# A helical minibinder against the lipoprotein LprG

The starting design is a 65-residue minibinder with three helices, modelled against the lipoprotein LprG from Actinoplanes.

Target sequence: MRFQRLAVVTVTIAALTGMGGCGSATTDSKPAATTQAAADPLAEFVAASKKLGTETMKMKMEMPGGIEASGVSDLAGKKVDMVMSVGAAGQTMEIAVRLVGDEMFMKYGATAGAKWWRLDVSKLPASSSMNPKNMADASAFAQTAVKVEKNGDTFSGTLDMTKSPTVDPESLKALGDKASAVPFTAKVDGEGRLTELVIDMSSLGAGAGKMTTTYSDFGTPVSVEAPPAAEVTEMPAEMLKSLSQTA

Starting binder sequence: RRRFRRRRRELRRFVRRQGVDRREMRAVRREFRRRGIDPPPFAFNPNAAAAFRFIDVMADVMDDD

The two are predicted to dock like this:
């Protein structure tokens, strides 16, 4: 049974890579022959990025100098549970984020008495980077990629950070042309889902490095609960107004 | 003029009661800016974008004077 299943997969691959002379019906393609270039590598990268809004997954992001984020995500189900940690001035600070429906809860620190700050994300402007609509569609930023190539399961190219709606224009103006061509690589699995994304910001200045994000455990159900009401405080209106502004 | 400063001071006290330290927030914001990630491609990690924006707003409140 195993051998016949493997043989069926091999025949399928050979049919996909069977030259223009398909009349031979002979499979001479190899798994390594999947090195054929994608017809539209940018479109494939954009499609893979779009799945971040429809798939359930675990994710982990790392940057040099102790910036990390990890958690689970089901954006289509409006469920997120993530912790970001930042090392600064010899200390580690944590920011926890939970999304449950239209309620976002954010907590700074892990000290006793720290509270979750609640906001209603449905009240955010469509232009806010915190609006779930923008959070669920990573494909819009992926569309800014240029010179995108695919080799096997790996994409490479450059991102134009000057076209990101969330980028600070004054910071990018000082960096000049380097911000328009930030190198990246990405990996996909056999189902076209992103498993790794590396954005190499090393050329943007001192202390800049690689931001590496990994995605795993696709299809695992995500369960996230709102914090107990006693641990919740409402986001002050003045802060909500500031959070609602586009970057 | 004093009314605006009092409201900002009251907001800052509220934020501080949640465990937010001004020096820590300034240091975090400086680390993000030094790395050129303010606010960069967090669209591939929307949850990190939310956390970053929250830190940025808190740092503004704590730095205001």
């Amino acid at each position: 049974m195993r051998f016949q299943r493997l043989a069926v997969v091999t025949v399928t691959i050979a049919a996909l890579t069977g030259m223009g002379g398909c009349g031979s019906a002979t499979t001479d393609s190899k798994p390594a022959a999947t090195t054929q270039a994608a017809a539209d590598p940018l479109a494939e990268f954009v499609a893979a990025s779009k799945k971040l809004g429809t798939e359930t997954m675990k994710m982990k992001m790392e940057m040099p100098g102790g910036i990390e984020a990890s958690g689970v995500s089901d954006l289509a189900g409006k469920k997120v549970d993530m912790v970001m940690s930042v090392g600064a001035a010899g200390q580690t600070m944590e920011i926890a984020v939970r999304l449950v429906g239209d309620e976002m809860f954010m907590k700074y620190g892990a000290t006793a008495g720290a509270k979750w700050w609640r906001l209603d994300v449905s009240k955010l402007p469509a232009s806010s980077s915190m609006n779930p609509k923008n959070m669920a569609d990573a494909s819009a930023f992926a569309q800014t990629a240029v010179k995108v190539e695919k080799n096997g399961d790996t994409f490479s190219g450059t991102l134009d950070m000057t076209k990101s709606p969330t980028v600070d224009p004054e910071s990018l103006k000082a960096l000049g042309d380097k911000a328009s061509a930030v190198p990246f690589t990405a990996k996909v699995d056999g189902e076209g889902r992103l498993t790794e994304l590396v954005i190499d910001m090393s050329s943007l200045g001192a202390g800049a490095g690689k931001m590496t994000t990994t995605y795993s455990d696709f299809g695992t159900p995500v369960s996230v609960e709102a914090p107990p009401a006693a641990e919740v405080t409402e986001m002050p209106a003045e802060m909500l107004k500031s959070l609602s502004q586009t970057a | 003029r004093r009314r605006f400063r009092r409201r900002r001071r009251e907001l800052r006290r509220f934020v501080r009661r949640q465990g937010v330290d001004r020096r820590e927030m300034r240091a975090v914001r400086r680390e993000f800016r030094r790395r050129g990630i303010d606010p960069p491609p967090f669209a591939f990690n929307p949850n990190a974008a939310a956390a970053f924006r929250f830190i940025d707003v808190m740092a503004d409140v704590m730095d205001d004077d």

The binder's first helix lies against the target's W117 and the stretch from P236 to M239. Its second crosses target strand residues I67, V86 and M93. A proline-rich loop then carries the binder's F42 and F44 into a hydrophobic region lined by the target's M61, F141, L197 and M211. The third helix sets the binder's F54 among the target's M106, W117, M235 and M239.

All structures and changes in binding described here are computed, and none has been confirmed by measurement.

## R35Y

Put simply, R35Y is predicted to leave the binder sticking about as tightly as before. At the end of the second helix, the binder's R35 rests on the target's M63 and hydrogen-bonds to the backbone of P64 and G207. Tyrosine gives up the G207 bond but adds nonpolar contact with P64, I67, M201 and A208. The trade appears even, suggesting that a positive charge is not essential here. Arginine stays for now.

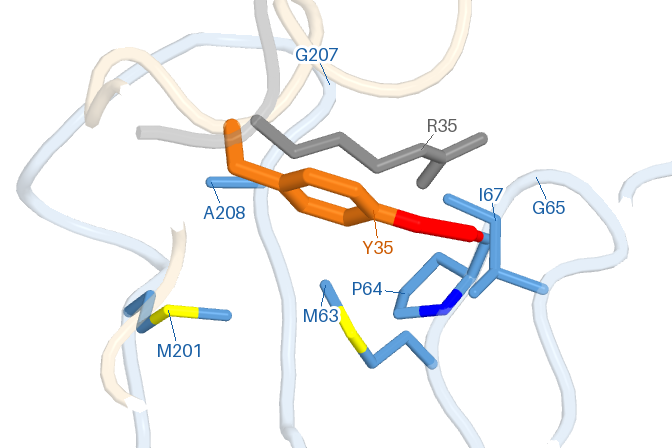
R35Y near the target's M63, P64, I67 and M201, with the old side chain in gray, the new one in orange and target residues in blue. Only one of the repeated predictions is pictured each time, with dashes for its possible hydrogen bonds; some don't hold up in repeat predictions, and the text doesn't count them.

## F32M

For the F32M mutant, we'd expect binding on par with the starting design's. The binder's F32, in the second helix, lies against the target's I67 and V86, whereas methionine reaches only V86. A flexible hydrophobic side chain seems an adequate substitute for the ring, but it offers no advantage and is not adopted.

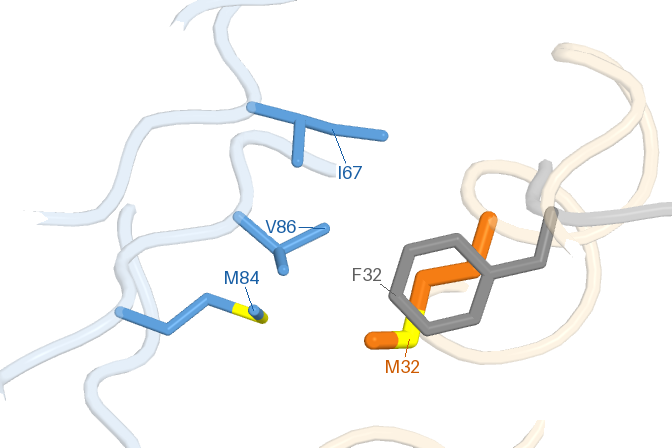
F32M beside the target's I67, M84 and V86.

## F44L+A50D+F54V

With F44L+A50D+F54V, the binder is expected to bind far less tightly. Before the changes, its loop residue F44 sits among the target's A138, F141, L197 and I199. In the third helix, A50 touches the target's M104, and F54 fills the space by M106 and W117.

The mutant cannot be placed on the target with confidence, so its contacts are unknown. Shrinking two aromatic side chains while putting a charge beside methionine plausibly undermines the hydrophobic core, though no one change can be blamed. The starting design stands.

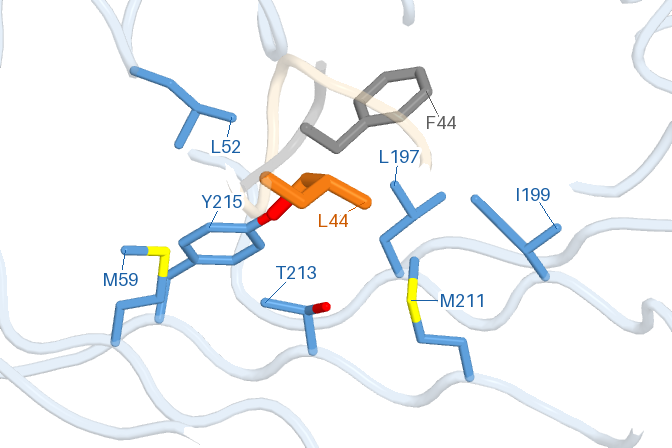
F44L with the target's L52, L197, I199 and Y215.

## L11E+F44Y+R53Q

For the L11E+F44Y+R53Q mutant, the predicted affinity declines. In the first helix, the binder's L11 lies against the target's P236, E238 and M239. Glutamate gains a hydrogen bond to the M239 backbone but leaves P236 and sits beside the like-charged E238.

The binder's Y44 keeps the target's F141, L197 and I199 and reaches L159, but loses A138 and the backbone hydrogen bond to Y215. Binder Q53 bonds to the target's S129, giving up arginine's contact with M130 and its bond to the S242 backbone. Any of these could contribute, and all are discarded.

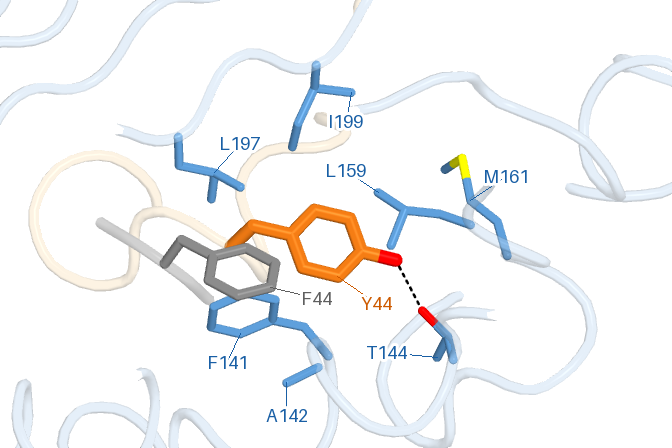
F44Y among the target's F141, L159, L197 and I199.

## V15I

V15I is likely an improvement in predicted binding. Valine and isoleucine at this first-helix position both touch the target's W117, and in the mutant the binder's M58 meets that tryptophan too. An extra methylene may make the packing around the ring snugger, although the contacts alone say little. This mutant becomes the best design so far.

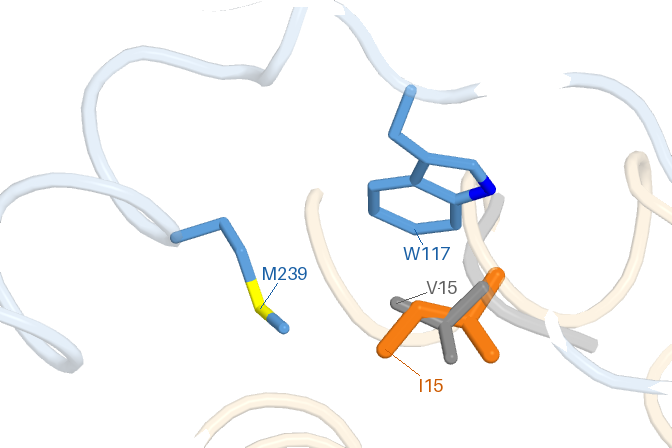
V15I next to the target's W117 and M239.

## L11Y+N45H+A49L

Put simply, L11Y+N45H+A49L makes the modelled binder stick less tightly than the best design so far. Its Y11 hydrogen-bonds to the target's E238 but loses M239. In the loop, binder position 45 leaves the target's T213 for M59, L75 and V80, with a hydrogen bond to S73. The binder's L49 only grazes the target's S129 and T166, where alanine made no lasting contact.

The whole binder shifts, and its P41 comes away from the target's I199 and M211. The new hydrogen bonds may not repay that lost packing. None of the changes is kept.

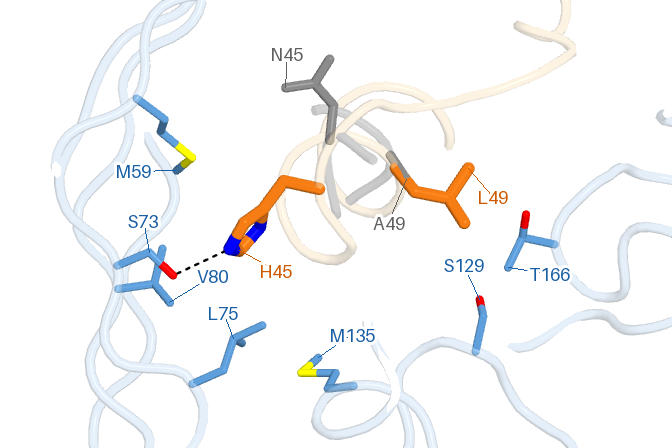
N45H and A49L with the target's M59, S73, L75, V80, S129 and T166.

## F14H

For the F14H mutant, we'd expect weaker binding than for the best design so far. The binder's F14, in the first helix, spans the target's W117, T233 and P236. Histidine keeps W117 and P236 but loses T233. Tryptophan and proline offer broad nonpolar faces, which a smaller, more polar ring probably covers less well. Phenylalanine stays.

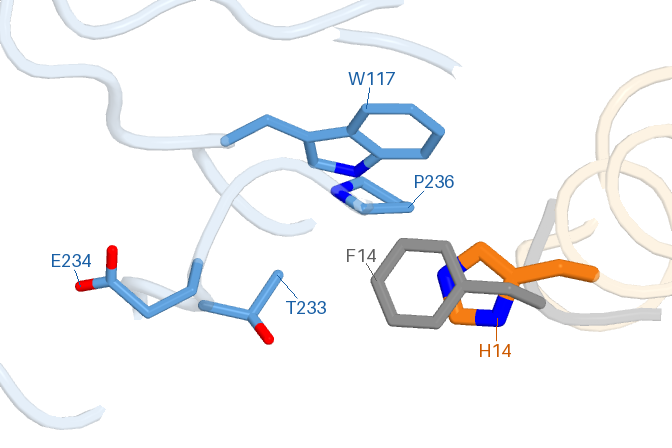
F14H against the target's W117, T233 and P236.

## L11V

With L11V, the binder is expected to bind less tightly. Valine touches the same target residues as leucine, P236, E238 and M239, while the binder's M58 loses W117. The shorter, beta-branched side chain may fill the site less fully, and it is generally less favorable in a helix. Leucine is retained, a preference consistent with the glutamate and tyrosine mutants, although those carry other changes.

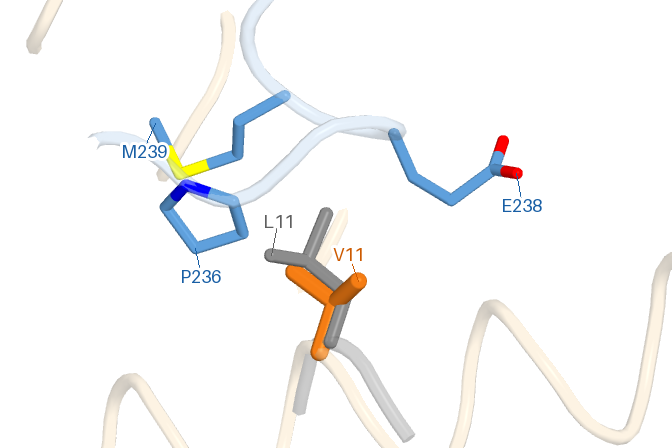
L11V beside the target's P236, E238 and M239.

## E31Q

For the E31Q mutant, the computed affinity improves. The binder's E31, in the second helix, rests on the target's V86 and A88. Glutamine keeps V86, exchanges A88 for G65 and I67, and hydrogen-bonds to the backbone of G87.

None of these partners can balance a negative charge. A neutral amide is probably cheaper to bury here, and it can donate a hydrogen bond as well as accept one. E31Q joins V15I in the best design so far.

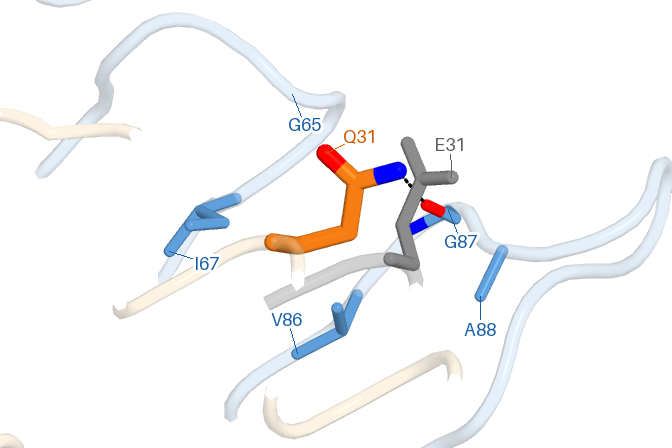
E31Q with the target's G65, I67, V86, G87 and A88.

## Q18M

Q18M is likely a setback for predicted binding. At the end of the first helix, the binder's Q18 touches the target's W117, and methionine adds K115. Farther away, however, the binder's Q31 slips from the target's G65 and I67 toward A88. The local contacts do not explain the decline, but they show that an added contact need not help. Glutamine remains.

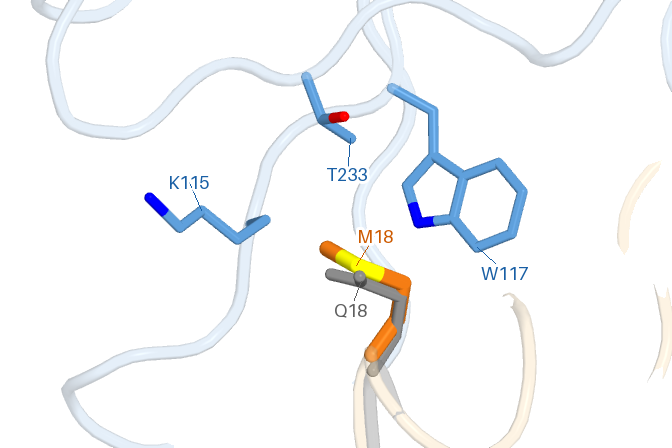
Q18M near the target's K115, W117 and T233.

## F32E+F42R+F54K

Put simply, F32E+F42R+F54K is predicted to make the binder stick far less tightly. In the best design so far, F32 meets the target's M63, I67, M84 and V86. The binder's F42 lies among the target's M61, M63, M84 and M211, and its F54 against M106, W117 and M239.

No reliable bound arrangement emerges for the mutant. Each change puts a charge into a hydrophobic site, where shedding water would be costly. That probably explains the combined result, without showing which position matters most. All three phenylalanines stay.

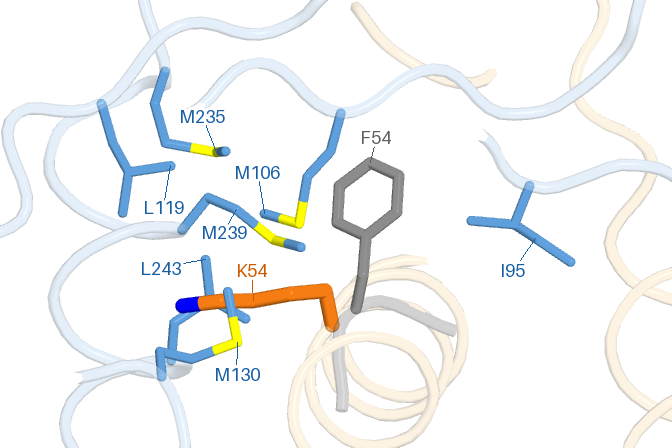
F54K, laid onto the earlier design's pose, among the target's I95, M106, M235 and M239.

## P46W

For the P46W mutant, we'd expect binding to match that of the best design so far. The binder's P46 begins the third helix and touches the target's M135. Tryptophan additionally reaches L75, V80, M104, N131 and P132. There is evidently room in the model, but the extra packing may be offset by losing a proline well suited to starting a helix. The change is not carried forward.

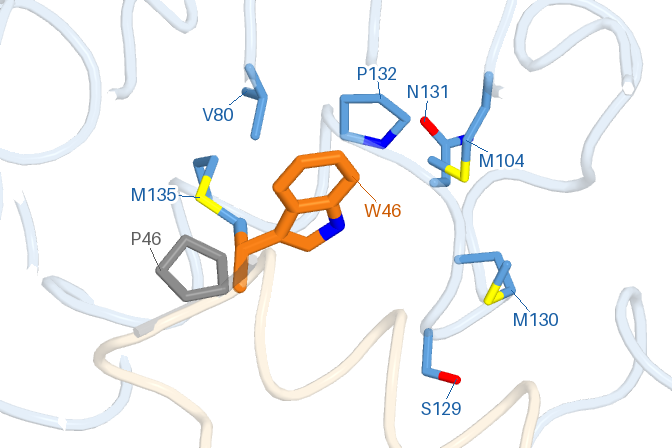
P46W with the target's V80, M104, N131, P132 and M135.

## G36E

With G36E, the binder is expected to hold the target less tightly. Its G36, just after the second helix, only brushes the target's L175, L204 and A208, and glutamate makes similarly faint contact with the two leucines. Contacts reveal little here. Glycine may allow a turn that other residues find strained, and a carboxylate is a poor neighbor for leucine. Glycine is kept.

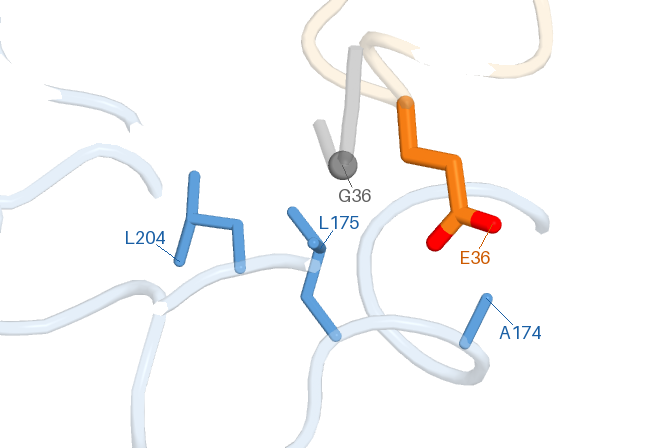
G36E near the target's A174, L175 and L204.

## M25I+R35M+F44H

For the M25I+R35M+F44H mutant, the predicted affinity improves. The binder's I25, in the second helix, touches the target's Y108 just as methionine did. Its M35 gives up arginine's backbone hydrogen bonds and the target's I67, keeps M63 and P64, and gains M201 and A208.

The binder's H44 leaves the target's F141, L197 and I199, and now lies against S49, L52, A138 and Y215, where serine and tyrosine may suit its polar ring. Nearby, the binder's N47 gains hydrogen bonds to the backbone of the target's V80 and V97. The benefit cannot be assigned to any one change, and all three enter the best design so far.

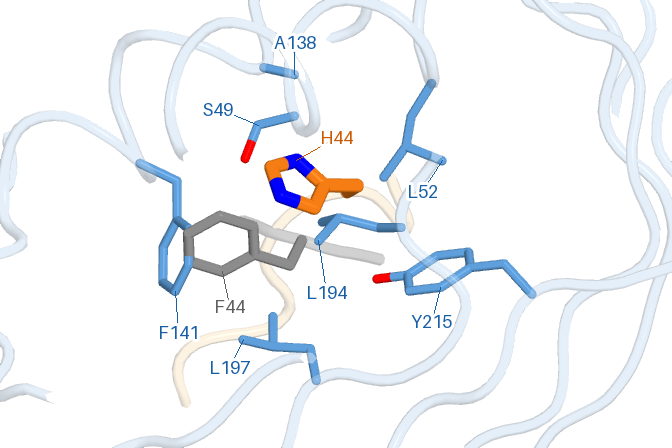
F44H among the target's S49, L52, A138, F141 and Y215.

## R3F+F14H+P40S

R3F+F14H+P40S is likely a large setback for predicted binding. Binder position 3 makes no persistent contact as either arginine or phenylalanine. H14 again loses the target's T233, and the loop's S40 loses proline's contact with the target's M63.

The binder shifts, separating its F32 from the target's M63, its M35 from M201, and its R34 from a backbone hydrogen bond with A208. F14H is unfavorable alone in an earlier design and probably contributes here. The mutant is set aside.

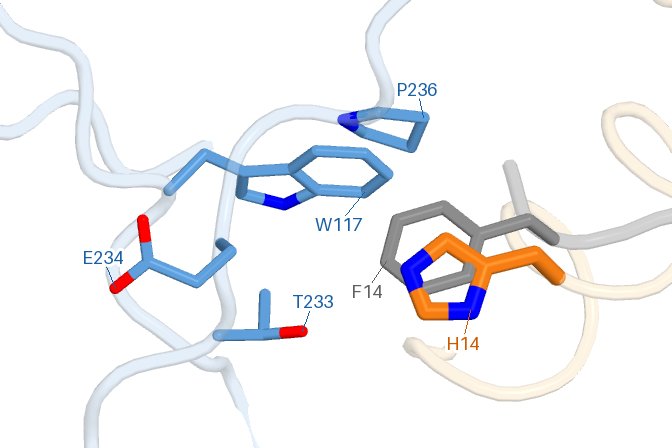
F14H beside the target's W117, T233 and P236.

## P40S

Put simply, P40S alone makes the binder stick less tightly in the prediction. Serine leaves the target's M63 and barely reaches V167. The binder's F32 again loses M63, and its M35 again loses M201, so those losses need neither R3F nor F14H. Proline probably both supplies nonpolar surface and stiffens the loop, positioning its neighbors. It is retained.

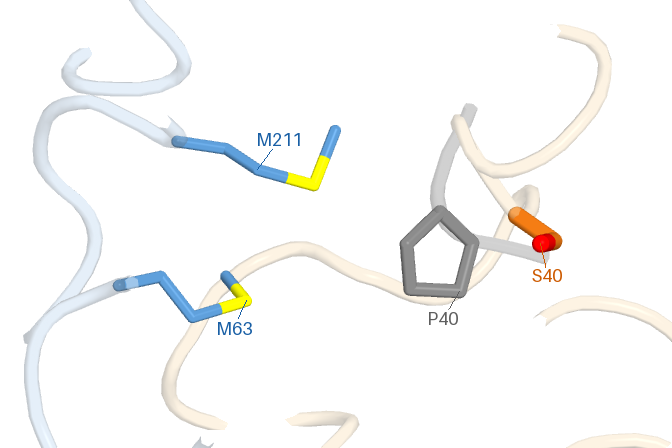
P40S near the target's M63 and M211.

## The resulting design

The best design overall carries V15I+M25I+E31Q+R35M+F44H. Its interface is modelled with confidence, and it is predicted to bind far more tightly than the starting design.

Final binder sequence: RRRFRRRRRELRRFIRRQGVDRREIRAVRRQFRRMGIDPPPFAHNPNAAAAFRFIDVMADVMDDD

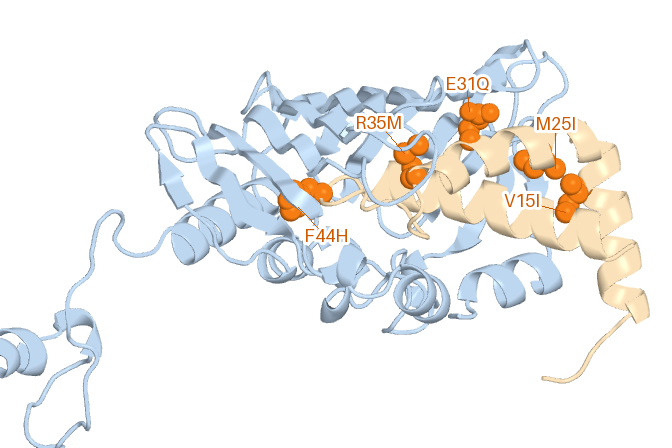
The whole final complex, with the target in pale blue, the binder in pale orange and the side chains that differ from the start as orange spheres.

## What this target wants from a binder

The predictions favor hydrophobic side chains against LprG's methionine-rich surface. Binder positions 32, 42 and 54 carry central contacts as phenylalanines, though methionine is tolerated at 32. In the first helix, L11 and F14 suit the target's P236 and its neighbors. Isoleucine is preferred to valine at binder position 15, even though it makes no clear contact in the final model.

Uncharged polar groups appear useful in selected places, notably the binder's Q31 beside the target's V86 and G87, and its N47 against the backbone of V80 and V97. The binder's I25, M35 and H44 are favored as a set. Its loop does best with G36 and P40 intact.

The predictions argue against putting charges into the hydrophobic sites, shrinking several core side chains together, or trimming binder positions 11 and 14. Added surface alone, as with tyrosine at 35, tryptophan at 46 or methionine at 18, brings no expected gain.